# Side-chain swaps in a minibinder against a bacterial ferritin-like protein

The target, a bacterial ferritin-like domain-containing protein: MPAVTPKPVKTSDEAEDMLRFDLENEKETIRNYRRRIKQADELNEFALGEDLREILRDEQDHLNALATALGIDTPDPGIAD

The starting binder, 82 residues long: SLRELLRQLVALILHPARAQRARAAAAGEEFELSDSLRNHVEKAFRILRRWYRRAADDPELQRAIENLEEEFEAELEEIESN

Predicted complex (target, then binder):
């Protein structure tokens, strides 16, 4: 029977995979909020846009934190169609 | 229209939490709602509640918001049960 290799500390590769998954989720969320904010501005719904910008600020902070944890520059999410 | 914008917000709110739950299930892990996801969902619902009345006379949108809230609460309850 093959020897069972010692189980590595759970966190190394699994933590990085979770962080990268979270990063892509966050990018997609920011892309969508960017589009929704442009839509609100086009409709002159500036108060709604302010509310959406509060969410966007939080999500951008989270994206920055994820990039820092991964040791990379913060990527540009772009904007949704 | 504001109605269309609010519908699009309804559609995007639960996606990040559902994606995280699916990943946890595939890995055989308990899903726990992170503080950042909880903050996002709570703020998004607050915004939907504040603004959906300006789309008054749209019962489909009101029902969509109610269904989304019920779905989120059911997901939280399922997490607590597992």
């Amino acid at each position: 029977m093959p020897a069972v290799t010692p189980k590595p500390v759970k966190t190394s590769d699994e933590a990085e995979d979770m962080l990268r998954f979270d990063l892509e989720n966050e990018k997609e969320t920011i892309r969508n909020y960017r589009r929704r904010i442009k839509q609100a501005d086009e409709l002159n719904e500036f108060a709604l846009g302010e509310d959406l910008r509060e969410i966007l600020r939080d999500e951008q902070d989270h994206l920055n934190a994820l990039a820092t944890a991964l040791g990379i520059d913060t990527p540009d999410p772009g904007i949704a169609d | 229209s504001l109605r269309e914008l609010l519908r699009q917000l309804v559609a995007l709110i639960l996606h990040p939490a559902r994606a995280q739950r699916a990943r946890a299930a595939a890995a055989g892990e308990e899903f726990e709602l992170s503080d950042s996801l909880r903050n996002h969902v709570e703020k998004a619902f607050r915004i939907l509640r504040r603004w959906y009345r300006r789309a008054a006379d749209d019962p489909e949108l009101q029902r969509a918001i109610e269904n989304l809230e019920e779905e989120f609460e059911a997901e939280l309850e399922e997490i607590e049960s597992n």

The site is a mostly helical surface where the target's Y33, L48, L52 and I55 form a hydrophobic patch, accompanied by R36, Q39 and the acidic D22, E45, D51, E54 and D58. The binder meets it with helices 1 and 2.

All structures and outcomes here are computed predictions of the interface, not measurements. Each variant is made from, and compared with, the best design so far, called the reference.

## S36E

Binder S36, in helix 2, only grazes target H62. With glutamate here, the variant scores below the reference. E36 hydrogen-bonds to H62, but salt bridges to target E54 and E45 disappear, so the local gain may come at the expense of contacts further along the helix.

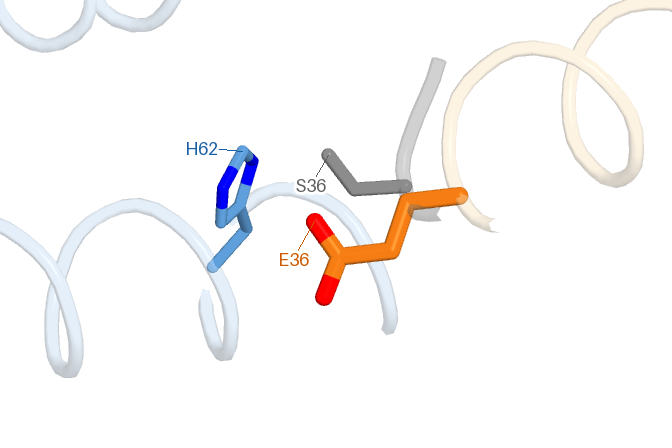
S36E beside target H62, with the old side chain gray, the new one orange and the target residue blue. Each close-up shows one of several predicted models, with close polar atoms joined by dashes; the text counts only contacts that most of the models share.

## Q20E

Binder Q20, in helix 1, rests against target F21 and hydrogen-bonds to target D22. The swap is predicted to impair binding severely. E20 holds no lasting contact, probably because a carboxylate cannot donate the amide's hydrogen bond and is repelled by D22.

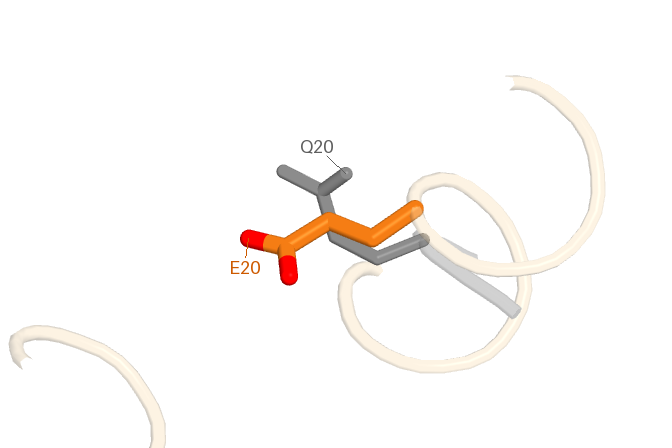
Q20E, with the old binder overlaid on the new pose and no target residue near enough to draw.

## E80A

Binder E80 sits in helix 3 and has no stable contact with the target. The variant scores about level with the reference and is not kept. Alanine makes no contact either. The salt bridge from binder K43 to target E54 drops out at no apparent cost.

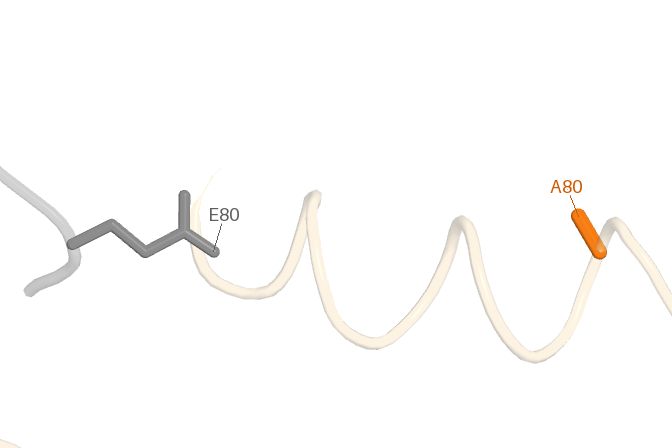
E80A, with the old binder superposed on the new pose and no target residue within drawing range.

## P16A

Binder P16, in helix 1, brushes target N25 and T29. The alanine variant scores above the starting design and becomes the reference.

A16 has no persistent target contact, but the interface shifts around it. Binder R23 now lies against target D22 and forms a salt bridge with it, and binder H40 meets target I55. Hydrogen bonds to target Y33 and Q39 are lost, as is binder L2's packing against target E45. Proline lacks the backbone NH that helices use for hydrogen bonding, so replacing it may let helix 1 settle more favorably.

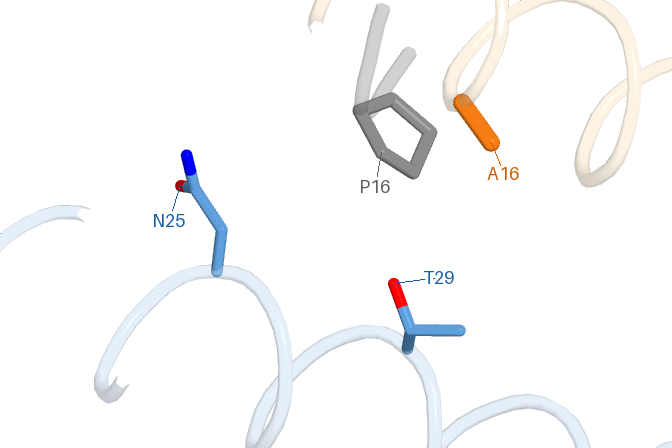
P16A with target N25 and T29.

## K43P

Binder K43, in helix 2, lies across target D51 and I55 and pairs with target E54. Proline scores far below the reference. It keeps only a glancing contact with I55, and binder H40 loses its hydrogen bond to target D58. Besides removing a long, charged side chain, the swap probably distorts the helix.

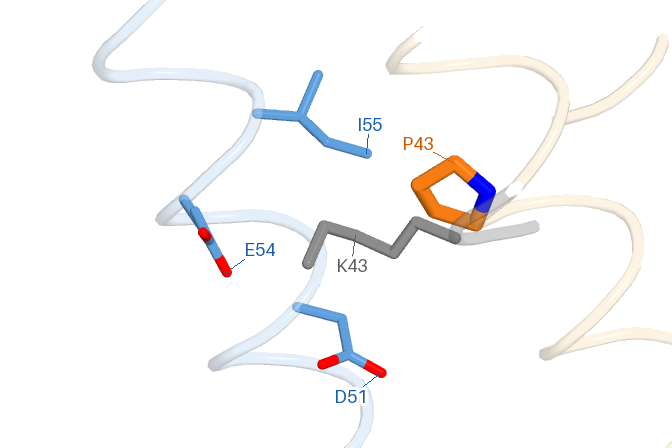
K43P with target D51, E54 and I55.

## I13V

Binder I13, in helix 1, makes marginal contact with target Y33. Shortening it to valine is predicted to impair binding greatly. Valine still grazes Y33, but binder H40 loses its bond to target D58 and binder K43 its packing against target D51. The missing methyl group may help hold the two helices in position.

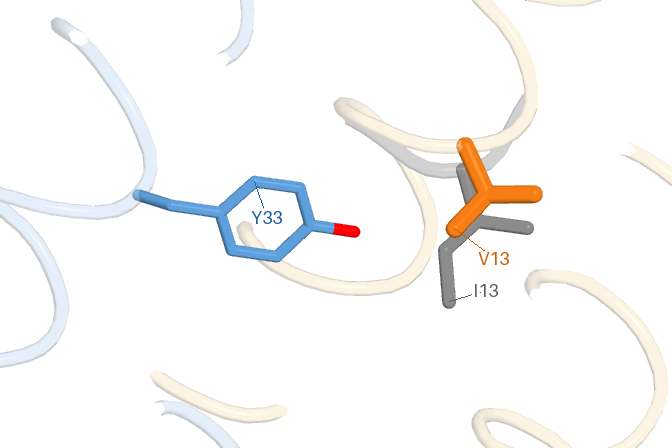
I13V beside target Y33.

## L2F

Near the start of helix 1, binder L2 lightly touches target L43 and L48. The phenylalanine variant scores far below the reference. The ring touches the same pair just as lightly, so the contacts do not explain the drop.

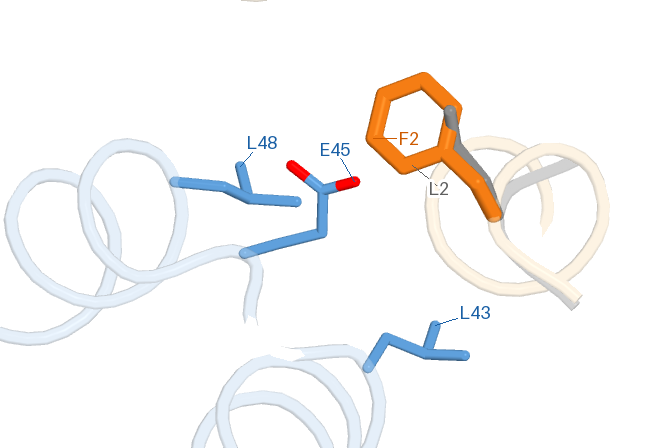
L2F with target L43, E45 and L48.

## L5F

Binder L5, in helix 1, nestles among target R36, Q39, A40 and L48. Phenylalanine is predicted to impair binding sharply. It additionally reaches target L43 and L52, but binder L9 comes away from target Y33 and L52, and binder H40 loses its bond to target D58. The ring seems to act as a wedge, displacing its neighbors.

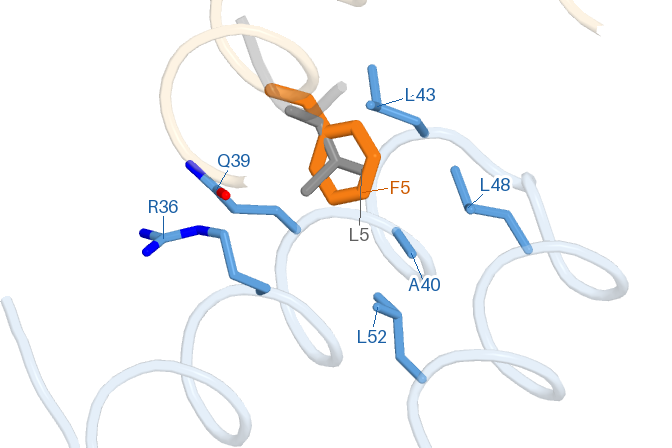
L5F among target R36, Q39, A40, L43, L48 and L52.

## K43Y

Tyrosine replaces binder K43, the helix 2 lysine that contacts target D51, I55 and E54. This variant scores below the reference. Y43 keeps the packing but exchanges the salt bridge to E54 for a hydrogen bond. As with proline, binder H40 loses its bond to target D58. A flexible cation probably suits this acidic stretch better, although E80A suggests that the bridge alone is not decisive.

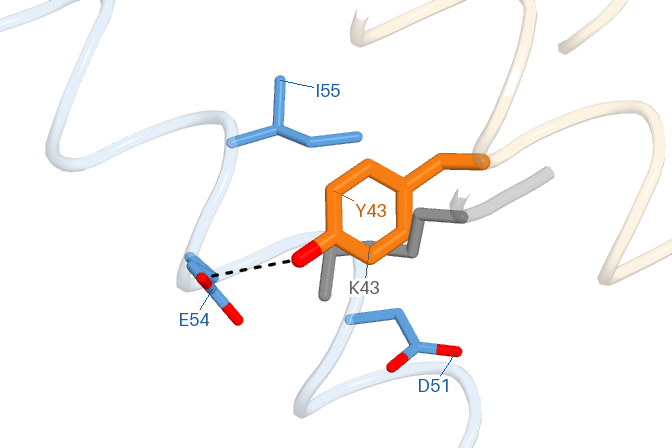
K43Y with target D51, E54 and I55.

## L12F

Binder L12, in helix 1, sits against target N32 and Y33. Swapping it for phenylalanine is predicted to impair binding. F12 also reaches target T29, and new polar contacts appear elsewhere, but binder L9, R23 and H40 lose packing against target L52, D22 and I55, respectively. The added bulk may unsettle the surrounding fit.

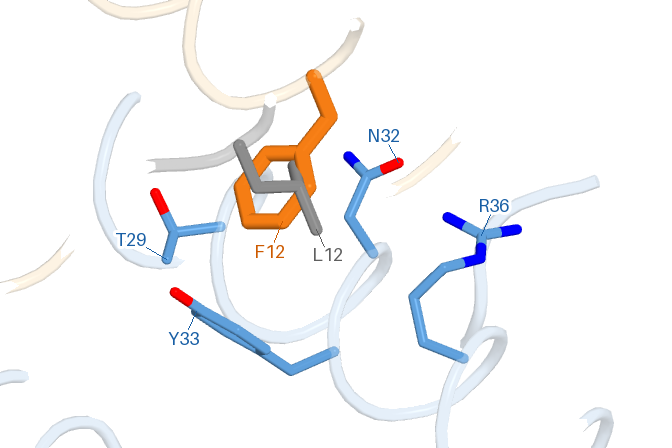
L12F with target T29, N32, Y33 and R36.

## R23H

Binder R23, in helix 1, leans on target M18 and D22, forming a salt bridge with the latter. Histidine leaves predicted binding essentially unchanged, and the reference keeps arginine. H23 still touches M18 and hydrogen-bonds to D22, while binder A26 gains a backbone hydrogen bond to target K10. Together these may offset the lost bridge.

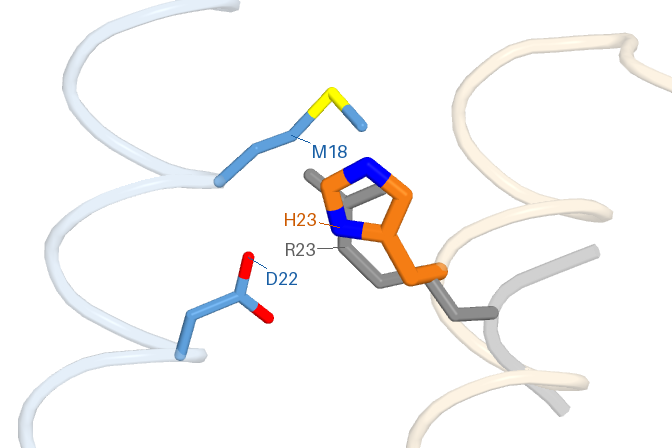
R23H with target M18 and D22.

## L12Y

Binder L12, the helix 1 partner of target N32 and Y33, now becomes tyrosine. The result scores below the reference. Y12 keeps both partners and also contacts and hydrogen-bonds to target R36, which in turn parts from binder L5. Again, a ring here appears to gain contacts at a neighbor's expense.

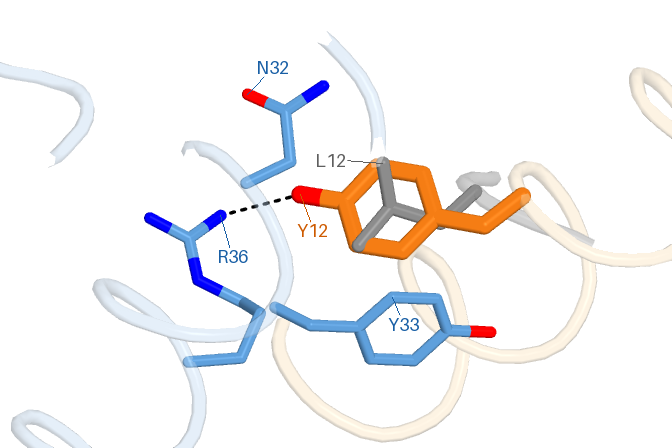
L12Y with target N32, Y33 and R36.

## Q8M

Binder Q8, in helix 1, lies along target R36 and hydrogen-bonds to it. Methionine is predicted to impair binding. The packing survives but the hydrogen bond does not, which suggests that the amide's ability to accept a bond from arginine matters.

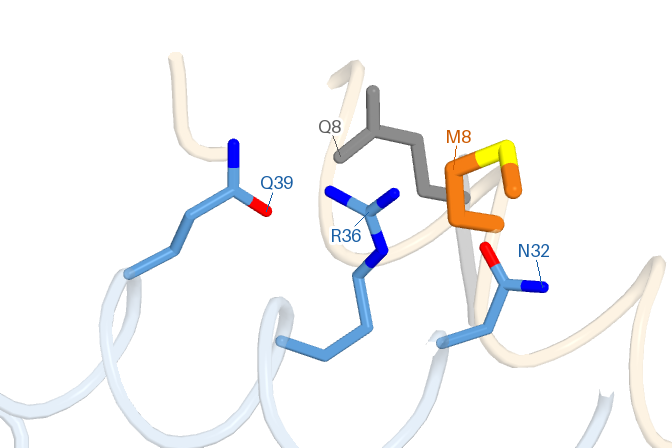
Q8M with target N32, R36 and Q39.

## R50K

In helix 2, binder R50 forms a salt bridge with target D51. Lysine scores below the reference, even though the bridge remains. Arginine's longer reach and broad guanidinium group may give better geometry, but the contacts themselves show no difference.

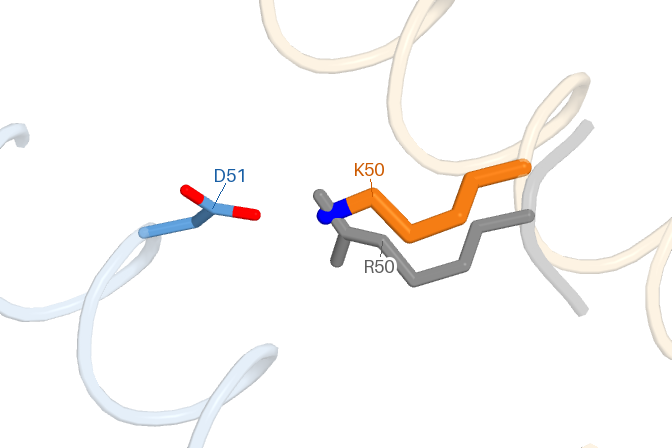
R50K beside target D51.

## L12N

Asparagine takes the place of binder L12, which covers target N32 and Y33 from helix 1. The variant scores far below the reference. N12 keeps only N32, and binder L5 loses its contact with target R36. Taken with the aromatic swaps, this suggests that the position needs a nonpolar side chain of moderate size against Y33.

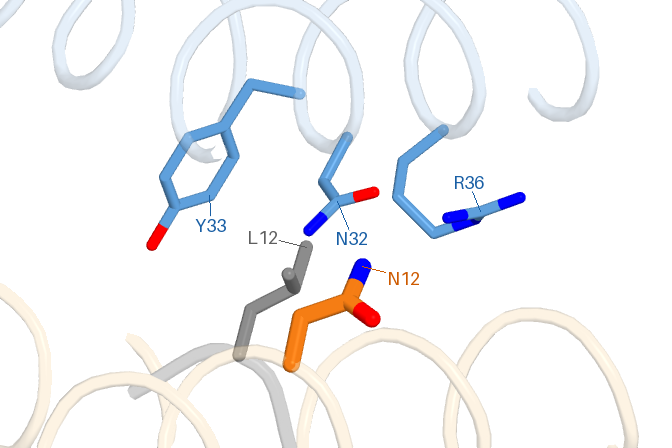
L12N with target N32, Y33 and R36.

## L9F

Binder L9, in helix 1, presses against target Y33 and L52. Phenylalanine is predicted to improve binding, and L9F joins P16A in the reference.

F9 keeps both partners and extends to target I55, while binder Q8 regains its hydrogen bond to target Q39. There seems to be room for a ring here: it covers more of the hydrophobic patch and, unlike the rings at binder positions 5 and 12, costs no contact elsewhere.

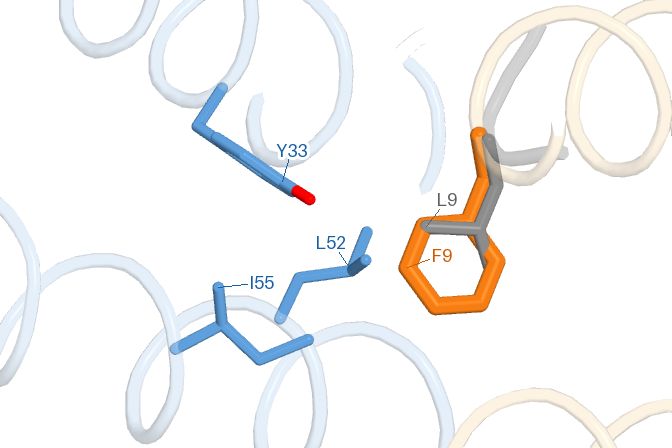
L9F with target Y33, L52 and I55.

## D58N

The binder's own D58 lies in a loop, with no sustained target contact. With asparagine there, the variant scores far below the reference and is dropped. N58 does not engage the target either, and binder Q8 loses its bond to target Q39. That bond also vanished in the favorable P16A variant, so the contacts leave this large effect unexplained.

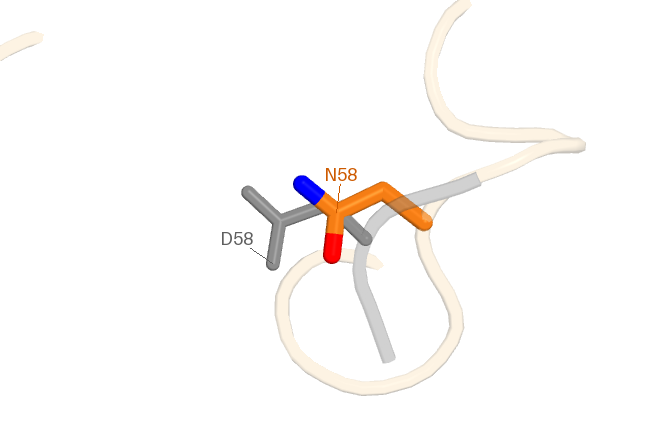
Binder swap D58N, with no target residue close enough to show.

## P16A+L9F and what the target favors

The best design overall is P16A+L9F, which scores far above the start and has a confidently predicted interface.

Its sequence: SLRELLRQFVALILHAARAQRARAAAAGEEFELSDSLRNHVEKAFRILRRWYRRAADDPELQRAIENLEEEFEAELEEIESN

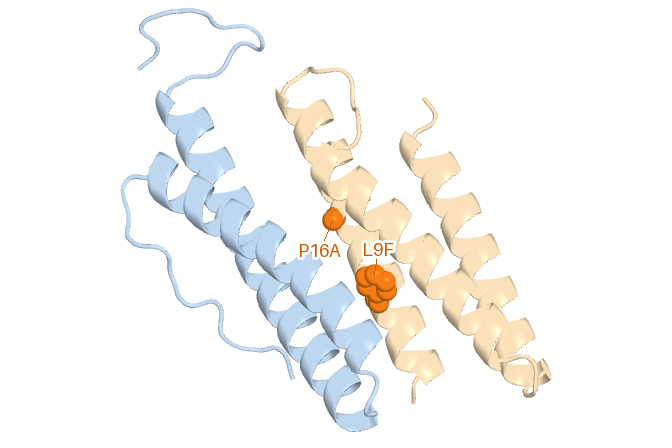
The final complex, with the target pale blue, the binder pale orange and the side chains changed by P16A+L9F as orange spheres.

The predictions favor a closely fitted hydrophobic ridge on binder helix 1: leucine at 5 against target A40 and L48, phenylalanine at 9 across target Y33, L52 and I55, and leucine at 12 against target N32 and Y33. Among the binder's supporting positions, they prefer leucine to phenylalanine at 2, isoleucine to valine at 13 and alanine to proline at 16.

Around that ridge, they favor polar partners matched to the target. Binder Q8 bonds to target R36 and Q39, and either arginine or histidine at binder position 23 serves target D22. On helix 2, binder H40, K43 and R50 meet target D58, E54 and D51, respectively. Binder I47 and W51 add packing, though these two and H40 were never swapped.

The changes to avoid in the binder are rings at 5 or 12, a small polar residue at 12, glutamate at 20 or 36, proline or tyrosine at 43, and loss of the amide at 8. Even conservative swaps such as R50K and D58N impair predicted binding, and a new contact is best judged together with what it displaces.